# Mutating a nanobody against a translation elongation factor-like protein

Target, translation elongation factor-like protein: MSEEIIGVVKTYFSKVGVAALEVTHGKISLGNTLKIKGHTTHFEMTVGSMQKDKQAILEAEIGDVIGIKVPERVRENDTVIKVTP

Starting nanobody, numbered sequentially rather than by an antibody scheme: EVQLVESGGGLVQPGGSLRLSCAASGGTFSRLILGWFRQAPGKEREFVAAILPSNGKTAYADSVKGRFTISADNSKNTAYLQMNSLKPEDTAVYYCAKIGANFQDDWGQGTLVTVSS

The predicted pose of the binder on its target:
């Protein structure tokens, strides 16, 4: 099991439960397990869908700003960590 | 409007194999992300695998990597999920889905896979 910081939360859209994330290192794919951590945030999730520029995507790379559906509220600047078994 | 029809579910022994099919009609198949999700009794639906048929790129949940393979046949507008080395914990209703814009996925009716001795 390894953990890699791969991004940061940019904003949260509470009405739809979607986080905007910037990928700062590595990549994110559908099926990946993420931890999102901050002062008030601490949870894991599996990525089931991602969007960039209003289109569904399968993989995001460094520099992408993407939307993902999240199970709990997140805050700007929360850390996004990829967990690899 | 894309319509999805799943097939291929059934009863299989542990260690066995099944191949699921998802035929898509309507829409632009090559620009869809087609995926499989599954839901076991009493559990939430979980991601299994996805493919983008335009370039063949795939993604898998960690729990199925190495055992399941998703593929697509663009001439038939069909995605396939080859499931090998099946385990009792793979028992679920498997849904084909178009993973869509606005976080709105379109689902098929589901096909039951039971893995039991």
């Amino acid at each position: 099991m390894s953990e890699e910081i791969i991004g940061v939360v940019k904003t949260y859209f509470s009405k739809v439960g979607v986080a905007a994330l910037e990928v700062t290192h590595g990549k994110i794919s559908l099926g990946n397990t993420l931890k999102i951590k901050g002062h008030t945030t601490h949870f894991e999730m599996t990525v089931g869908s991602m969007q960039k520029d209003k289109q569904a995507i399968l993989e995001a790379e460094i520099g992408d700003v993407i939307g993902i559906k999240v199970p709990e509220r997140v805050r700007e600047n929360d850390t996004v960590i990829k967990v690899t078994p | 409007e894309v319509q999805l029809v799943e097939s291929g579910g059934g009863l299989v022994q542990p260690g066995g194999s099944l191949r699921l099919s998802c035929a898509a009609s309507g829409g632009t198949f090559s620009r869809l992300i087609l995926g499989w999700f599954r839901q076991a009794p009493g559990k939430e639906r979980e991601f299994v695998a996805a493919i983008l048929p335009s370039n063949g790129k795939t993604a898998y949940a960690d729990s199925v990597k190495g055992r399941f393979t998703i593929s697509a046949d663009n001439s038939k507008n069909t995605a396939y999920l080859q499931m090998n080395s099946l385990k009792p914990e793979d028992t679920a209703v498997y849904y084909c889905a178009k993973i869509g814009a606005n976080f709105q996925d379109d689902w098929g009716q589901g096909t039951l896979v039971t893995v039991s001795s």

All structures and binding outcomes here are predictions from modelled interfaces, not measurements.

Round 1. With R31N+N102F, predicted association with the target seems to hold. Binder position 31, in CDR1, makes no stable contact as either residue. In CDR3, Asn102 gives up a backbone hydrogen bond to target Gln51, while the new phenylalanine lies against target Val18, Gln51 and Lys69, perhaps an even trade. The starting design remains the baseline.

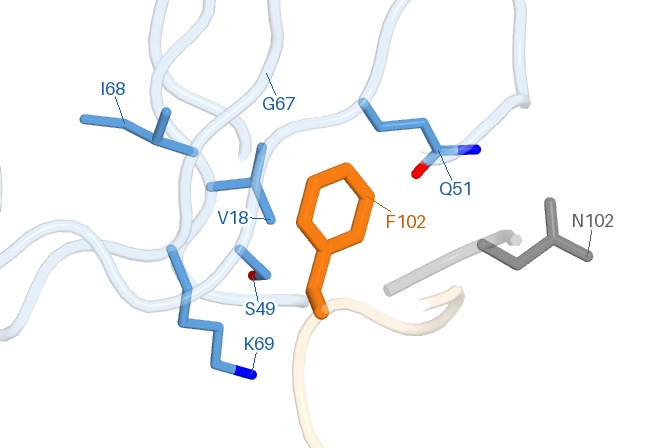
N102F near target Val18, Gln51 and Lys69, with the old binder laid onto the new pose, the old side chain gray, the new one orange and target residues blue. Throughout, dashed lines are the polar contacts of just the one model drawn; the text counts only contacts that most of the models share.

Round 2. I33L+A50I+I99V is predicted to strongly disfavor complex formation. In the baseline, Ile33 of CDR1 rests on target Ala56, Ile57 and Leu58, Ala50 of CDR2 grazes target Leu30 and Leu58, and Ile99 of CDR3 meets target Ser49. The replacements are all aliphatic, yet no reliable pose emerges, suggesting that shape matters as well as hydrophobicity. The set is dropped.

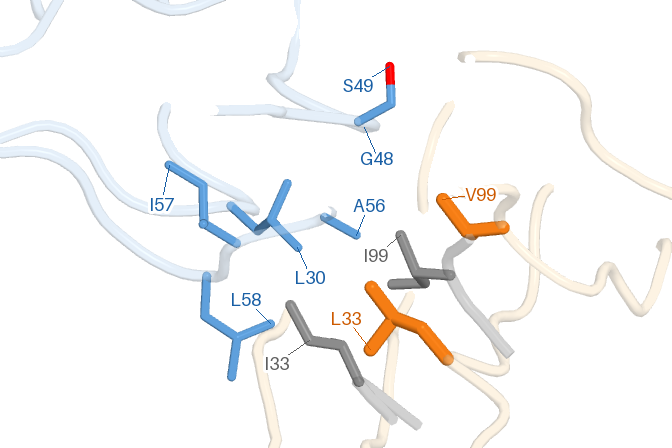
I33L and I99V with target Leu30, Ser49, Ala56, Ile57 and Leu58.

Round 3. A101S may leave the binder about as potent as the baseline in predicted binding. Ala101 of CDR3 only brushes target Gln51 and Lys54, whereas Ser101 makes a backbone hydrogen bond to Gln51. The bond brings no evident advantage, and the baseline stands.

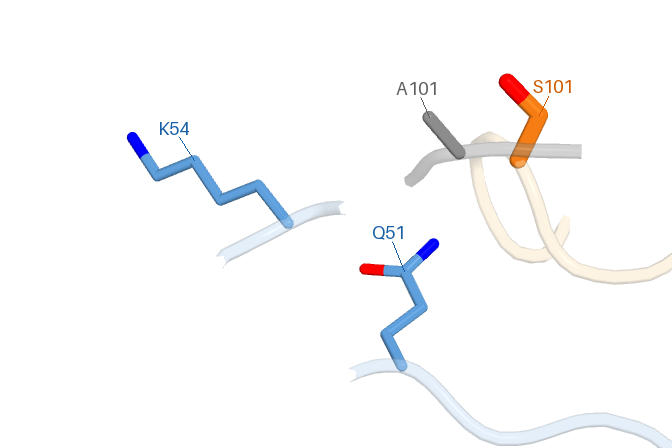
A101S beside target Gln51 and Lys54.

Round 4. Predicted consequence of A50I+T58Y+G100T: greatly weakened binding. Binder Ala50 and Thr58, in CDR2, lie just within reach of target Leu58, and binder Gly100 makes a backbone hydrogen bond to target Gln51. Every replacement is bulkier, so crowding is plausible, but the variant cannot be placed with confidence and no single cause is identifiable. Nothing is kept.

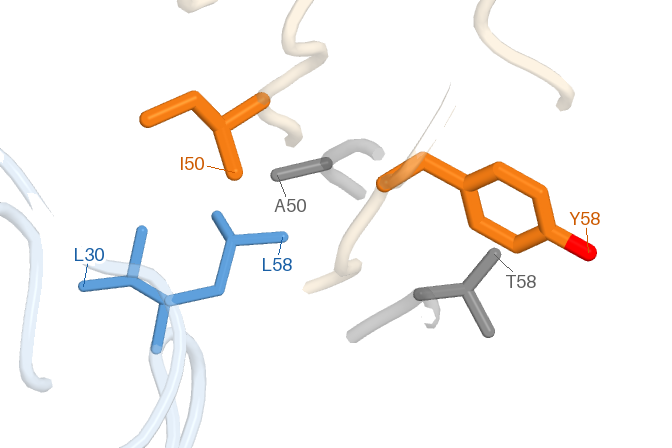
A50I and T58Y with target Leu30 and Leu58.

Round 5. The binder bearing G100K+N102D outperforms the baseline in the prediction. Both CDR3 positions lose their backbone hydrogen bonds to target Gln51: Lys100 skims target Ala56, and Asp102 has no lasting partner. Between them, binder Ala101 now settles against target Gln55 and Ala56. A shift of the loop may be responsible, since neither new charge forms a salt bridge. The pair enters the baseline.

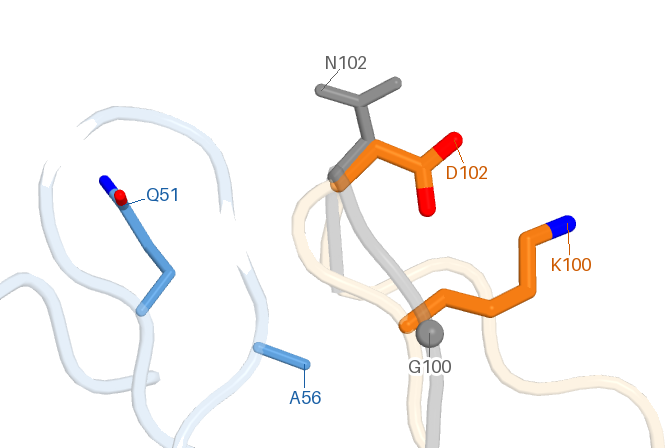
G100K+N102D with target Gln51 and Ala56.

Round 6. With I33F+L52A, modelled association seems to deteriorate. Binder Phe33 keeps target Ala56 and Ile57 and adds Leu30 and Leu58, while shortening CDR2 Leu52 removes a faint contact with target Leu58. Framework Asp62 gains a backbone hydrogen bond with target Gly31, but binder Lys57, Ile99 and Ala101 lose their packing against target Glu59, Ser49 and Ala56, respectively. The local gain may come at the cost of the overall fit. Both mutations are dropped.

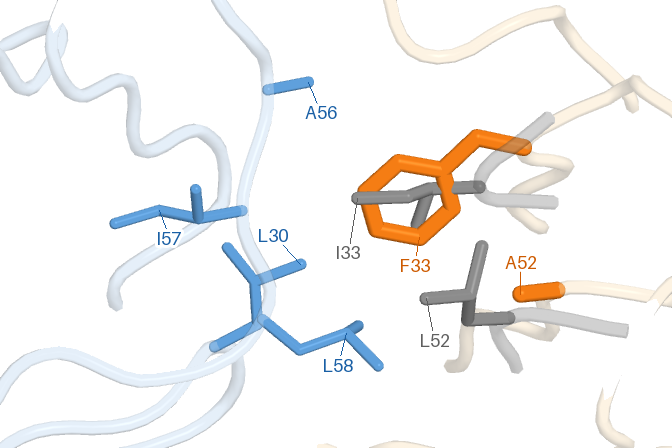
I33F+L52A with target Leu30, Ala56, Ile57 and Leu58.

Round 7. L34M likely leaves predicted complex formation unaffected. This CDR1 position has no persistent target contact with either hydrophobic side chain. Binder Ala101 slips off target Ala56 at no apparent cost, and the baseline is unchanged.

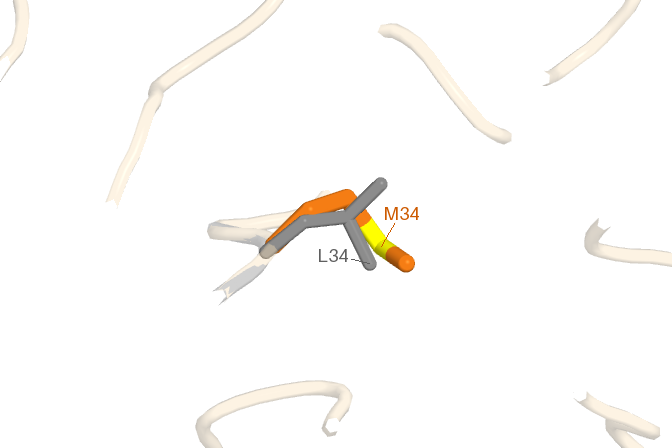
L34M, with no target residue close enough to draw.

Round 8. I99S+F103L may render the binder far less potent than the baseline in predicted binding. Phe103 of CDR3 normally spreads across target Val18, Ser49, Gln51, Gly67, Ile68 and Lys69, all in strands, and binder Ile99 also leans on Ser49. The variant finds no convincing pose. Shrinking both side chains probably removes important packing, though their shares cannot be separated. Neither mutation is kept.

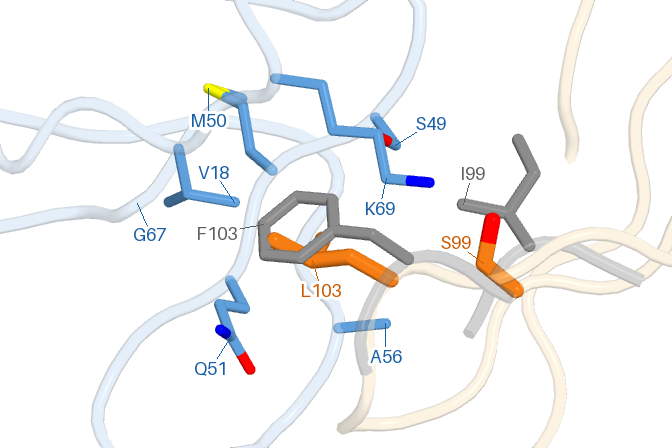
I99S+F103L with target Val18, Ser49, Gln51, Ala56 and Lys69.

Round 9. Computed consequence of A50G+F103Y: weakened binding. Binder position 50 stays marginal, but Tyr103 holds none of the contacts that phenylalanine makes. Binder Ile99 also leaves target Ser49, although binder Asp62 gains a backbone hydrogen bond with target Gly31. The strand surface may have no room or partner for the added hydroxyl, and Gly50 could also contribute by loosening the binder. The baseline stands.

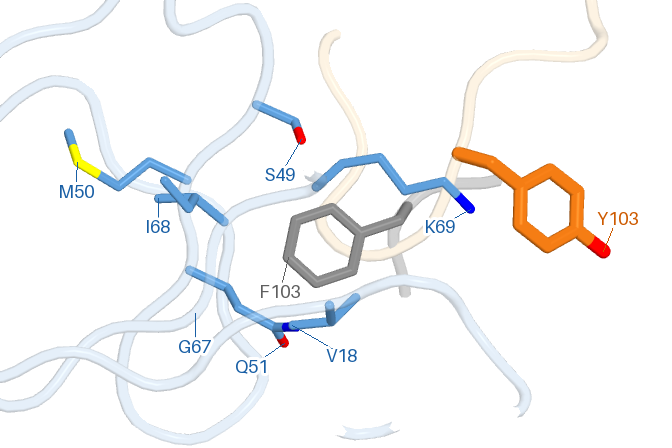
F103Y with target Val18, Ser49, Gln51, Gly67, Ile68 and Lys69.

Round 10. The binder bearing I99Y is predicted to outperform the baseline. Where Ile99 reaches only target Ser49, Tyr99 covers target Gly48, Ser49 and Ala56 and hydrogen bonds to the Gly48 backbone. Tyrosine seems suited here, offering a broad ring and a polar tip for the main chain that glycine leaves accessible. Binder Lys100 and Asp102 gain backbone hydrogen bonds to target Gln51, while binder Ala101 releases target Gln55 and Ala56. I99Y is carried forward.

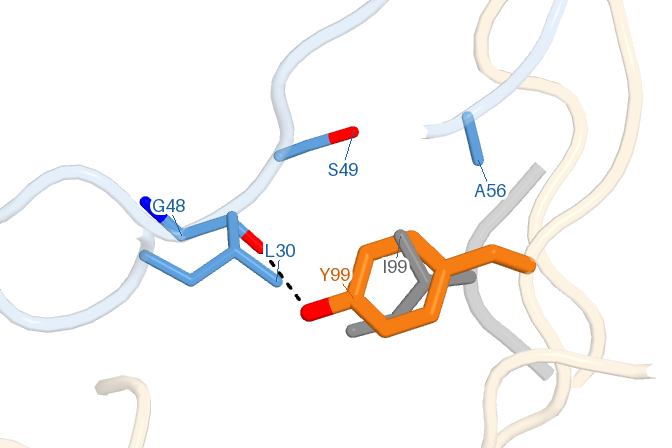
I99Y with target Leu30, Gly48, Ser49 and Ala56.

Round 11. With A50G+F103I, predicted association seems to deteriorate sharply. Binder Ala50 has only glancing contact with target Leu30 and Leu58, whereas Phe103 is extensively packed, and the variant has no dependable pose. Branched isoleucine may be a poor substitute for a flat ring, but A50G again confounds the comparison. Both are discarded.

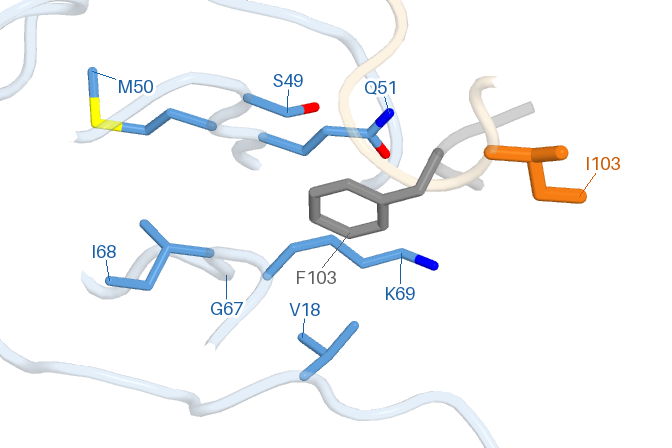
F103I near target Val18, Gln51 and Lys69, with the variant laid onto the earlier design's pose.

Round 12. L52D+Y99W+F103L likely disfavors modelled complex formation by a wide margin. Binder Asp52 brings a charge against hydrophobic target Leu58. Trp99 keeps the hydrogen bond to target Gly48 but packs only against Ser49. Leu103 loses target Gly67 and Ile68 while gaining Met50 and a backbone hydrogen bond to Lys69. Binder Phe47, Lys57 and Asp62 also lose contacts with target Gly48, Leu58 and Thr33, respectively, suggesting a poorer fit throughout. The set is dropped.

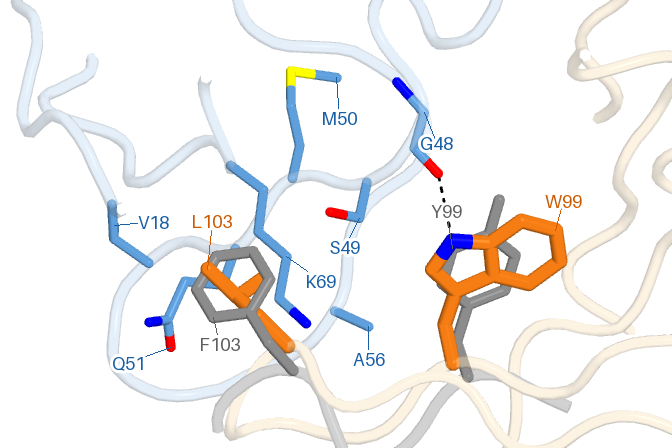
Y99W and F103L with target Val18, Gly48, Ser49, Met50, Gln51 and Lys69.

Round 13. A59F+Y99T is expected to render the binder much less potent at binding than the baseline. Ala59 of CDR2 already sits against target Leu30, where phenylalanine may not fit, and threonine probably cannot match the reach of Tyr99 toward target Gly48 and Ala56. Without a trustworthy pose, both explanations stay tentative. The baseline is retained.

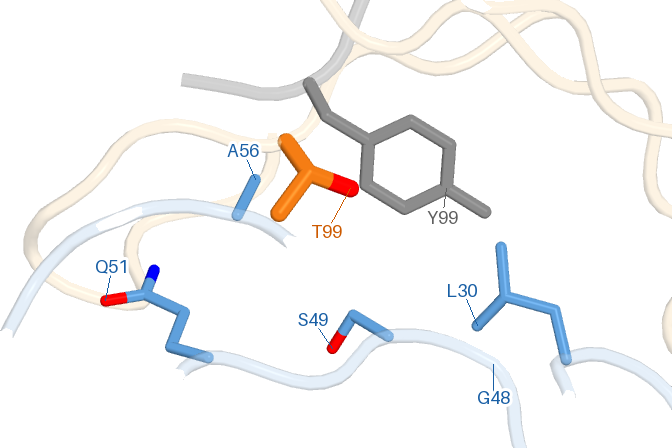
Y99T with target Leu30, Gly48, Ser49 and Ala56.

Round 14. Predicted consequence of I33L+A101S+D102N: strengthened binding. Binder Leu33 covers the same target Ala56, Ile57 and Leu58, Ser101 stays at the fringe of target Gln51 and Lys54, and Asn102 preserves the backbone hydrogen bond to Gln51. The gains lie elsewhere, with binder Ala59 reaching target Leu58 and binder Tyr99 reaching target Leu30. This suggests snugger seating, attributable to no single mutation. All three join the baseline.

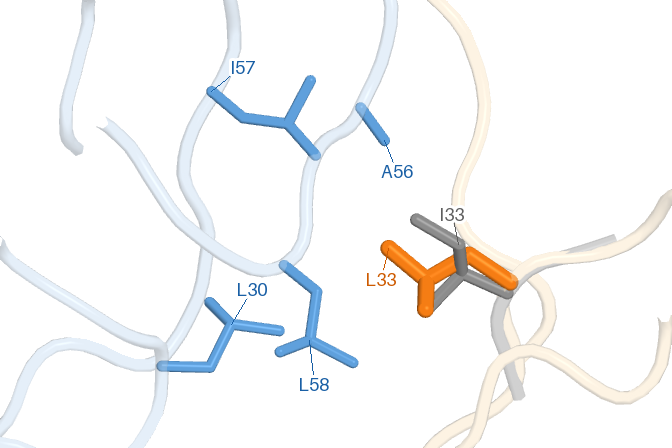
I33L with target Leu30, Ala56, Ile57 and Leu58.

Round 15. The binder bearing Y99S+F103D falls far below the baseline in predicted binding. Ser99 merely grazes target Ala56, and Asp103 has no stable contact. Binder Asn102 exchanges its backbone hydrogen bond to target Gln51 for a hydrogen bond to Ser49. Losing both rings presumably strips away much of the packing, and a carboxylate would be costly to bury beside target Val18 and Ile68. Neither is kept.

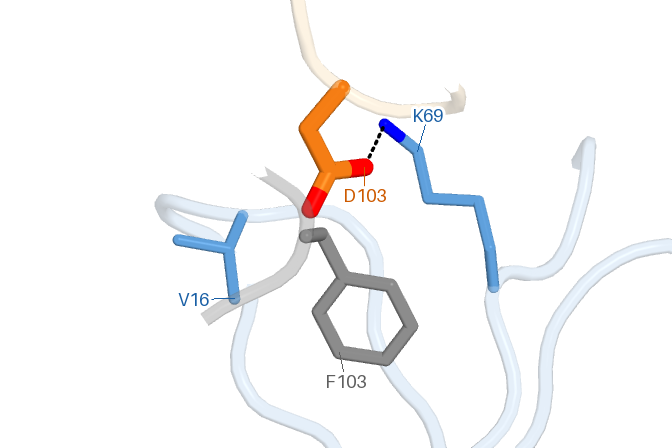
F103D with target Val16 and Lys69, the old binder laid onto the new pose.

Round 16. With K100G+Q104K, computed association seems to improve. Binder position 100 keeps its backbone hydrogen bond to target Gln51, and position 104, also in CDR3, has no steady partner before or after. However, binder Asn102 gains a backbone-to-backbone hydrogen bond with target Lys54, and Phe103 a backbone hydrogen bond to target Gln51. Glycine may let the loop settle more closely, though an effect of Lys104 cannot be excluded. Both are carried forward.

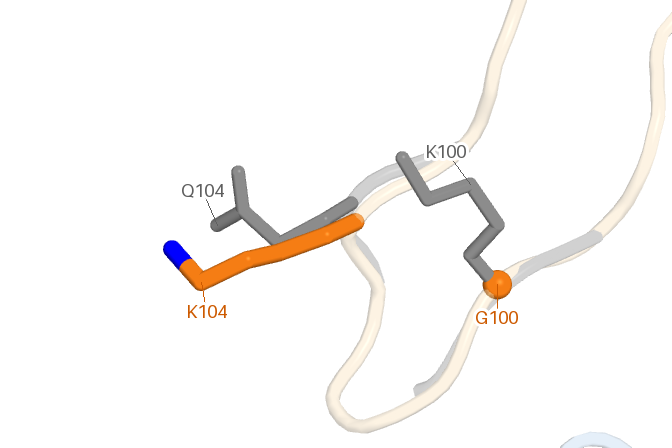
K100G+Q104K, with no target residue close enough to draw.

Round 17. L52V likely makes no difference to predicted complex formation. Leucine and valine both just reach target Leu58, so this CDR2 position appears peripheral enough to accept a shorter hydrophobic side chain. The baseline keeps Leu52.

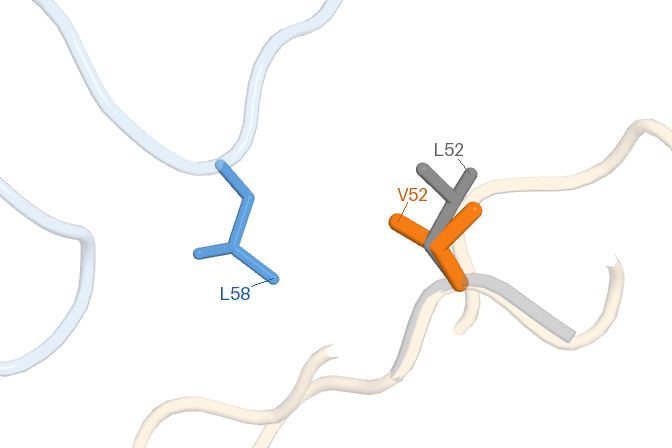
L52V beside target Leu58.

Round 18. T28I+L34M+N102D may leave predicted binding potency level with the baseline. Positions 28 and 34 of CDR1 still make no consistent target contact. Binder Asp102 reproduces the hydrogen bonds of Asn102 to target Gln51 and Lys54, which use the backbone and so need not depend on the side chain. None is adopted.

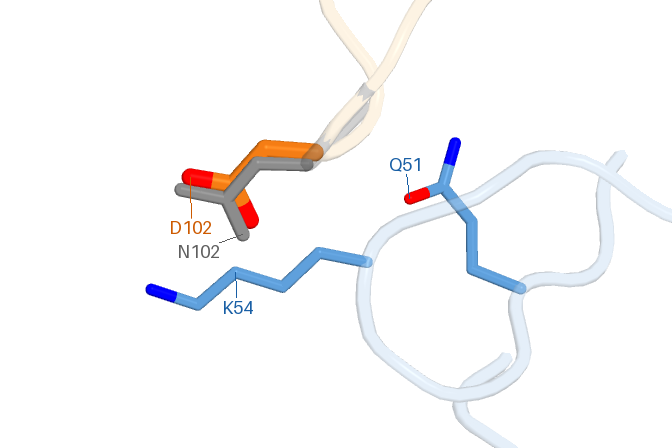
N102D with target Gln51 and Lys54.

Round 19. Expected consequence of N102F: preserved binding. Binder Phe102 retains the backbone hydrogen bonds to target Gln51 and Lys54 and adds packing against Lys54, with no clear benefit. As amide, acid and aromatic side chains fare alike here, the main chain seems to do the work. The baseline keeps Asn102.

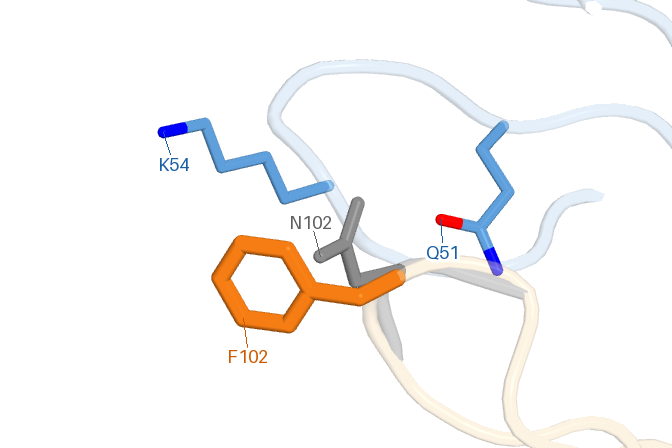
N102F with target Gln51 and Lys54.

The best design is the baseline from round 16, predicted to bind far better than the start and modelled with a confident interface. It carries I33L+I99Y+A101S+Q104K, positions 100 and 102 having returned to their original residues.

Final nanobody: EVQLVESGGGLVQPGGSLRLSCAASGGTFSRLLLGWFRQAPGKEREFVAAILPSNGKTAYADSVKGRFTISADNSKNTAYLQMNSLKPEDTAVYYCAKYGSNFKDDWGQGTLVTVSS

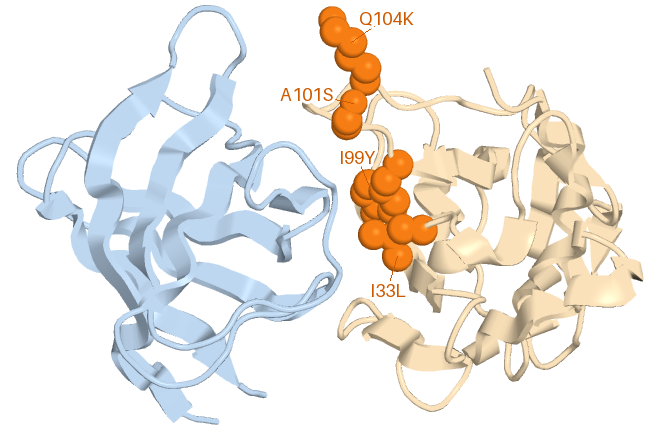
The final complex, with the target pale blue, the binder pale orange and side chains that differ from the start as orange spheres.

Against this target, the predictions favor two aromatic anchors in CDR3. Binder Tyr99, the only mutation to bring a gain when tested alone, lies against target Leu30, Ser49 and Ala56 and hydrogen bonds to the Gly48 backbone. Binder Phe103 covers the target strands around Val18, Gln51 and Gly67 to Lys69. The loop between the anchors offers its backbone to target Gln51 and Lys54. Glycine at 100 accompanies the fullest bonding, while position 102 accepts varied side chains.

Beyond CDR3, the favored designs have an aliphatic residue at 33 against target Ala56 to Leu58, a small Ala59 against target Leu30 and Leu58, and Lys57 in a salt bridge with target Glu59. The framework also takes part: Phe37 and Phe47 pack around target Gly48, and Asp62 hydrogen bonds to target Thr33. These framework residues and Lys57 remain untested by mutation.

The predictions argue against replacing binder Phe103, shrinking position 99 or changing Ala50, with the caution that each such change comes bundled with others. They give little reward for substitutions at binder positions 28, 31 and 34, or for extra contacts that come with losses elsewhere. They favor keeping both rings seated, with the intervening backbone free to hydrogen bond to the target.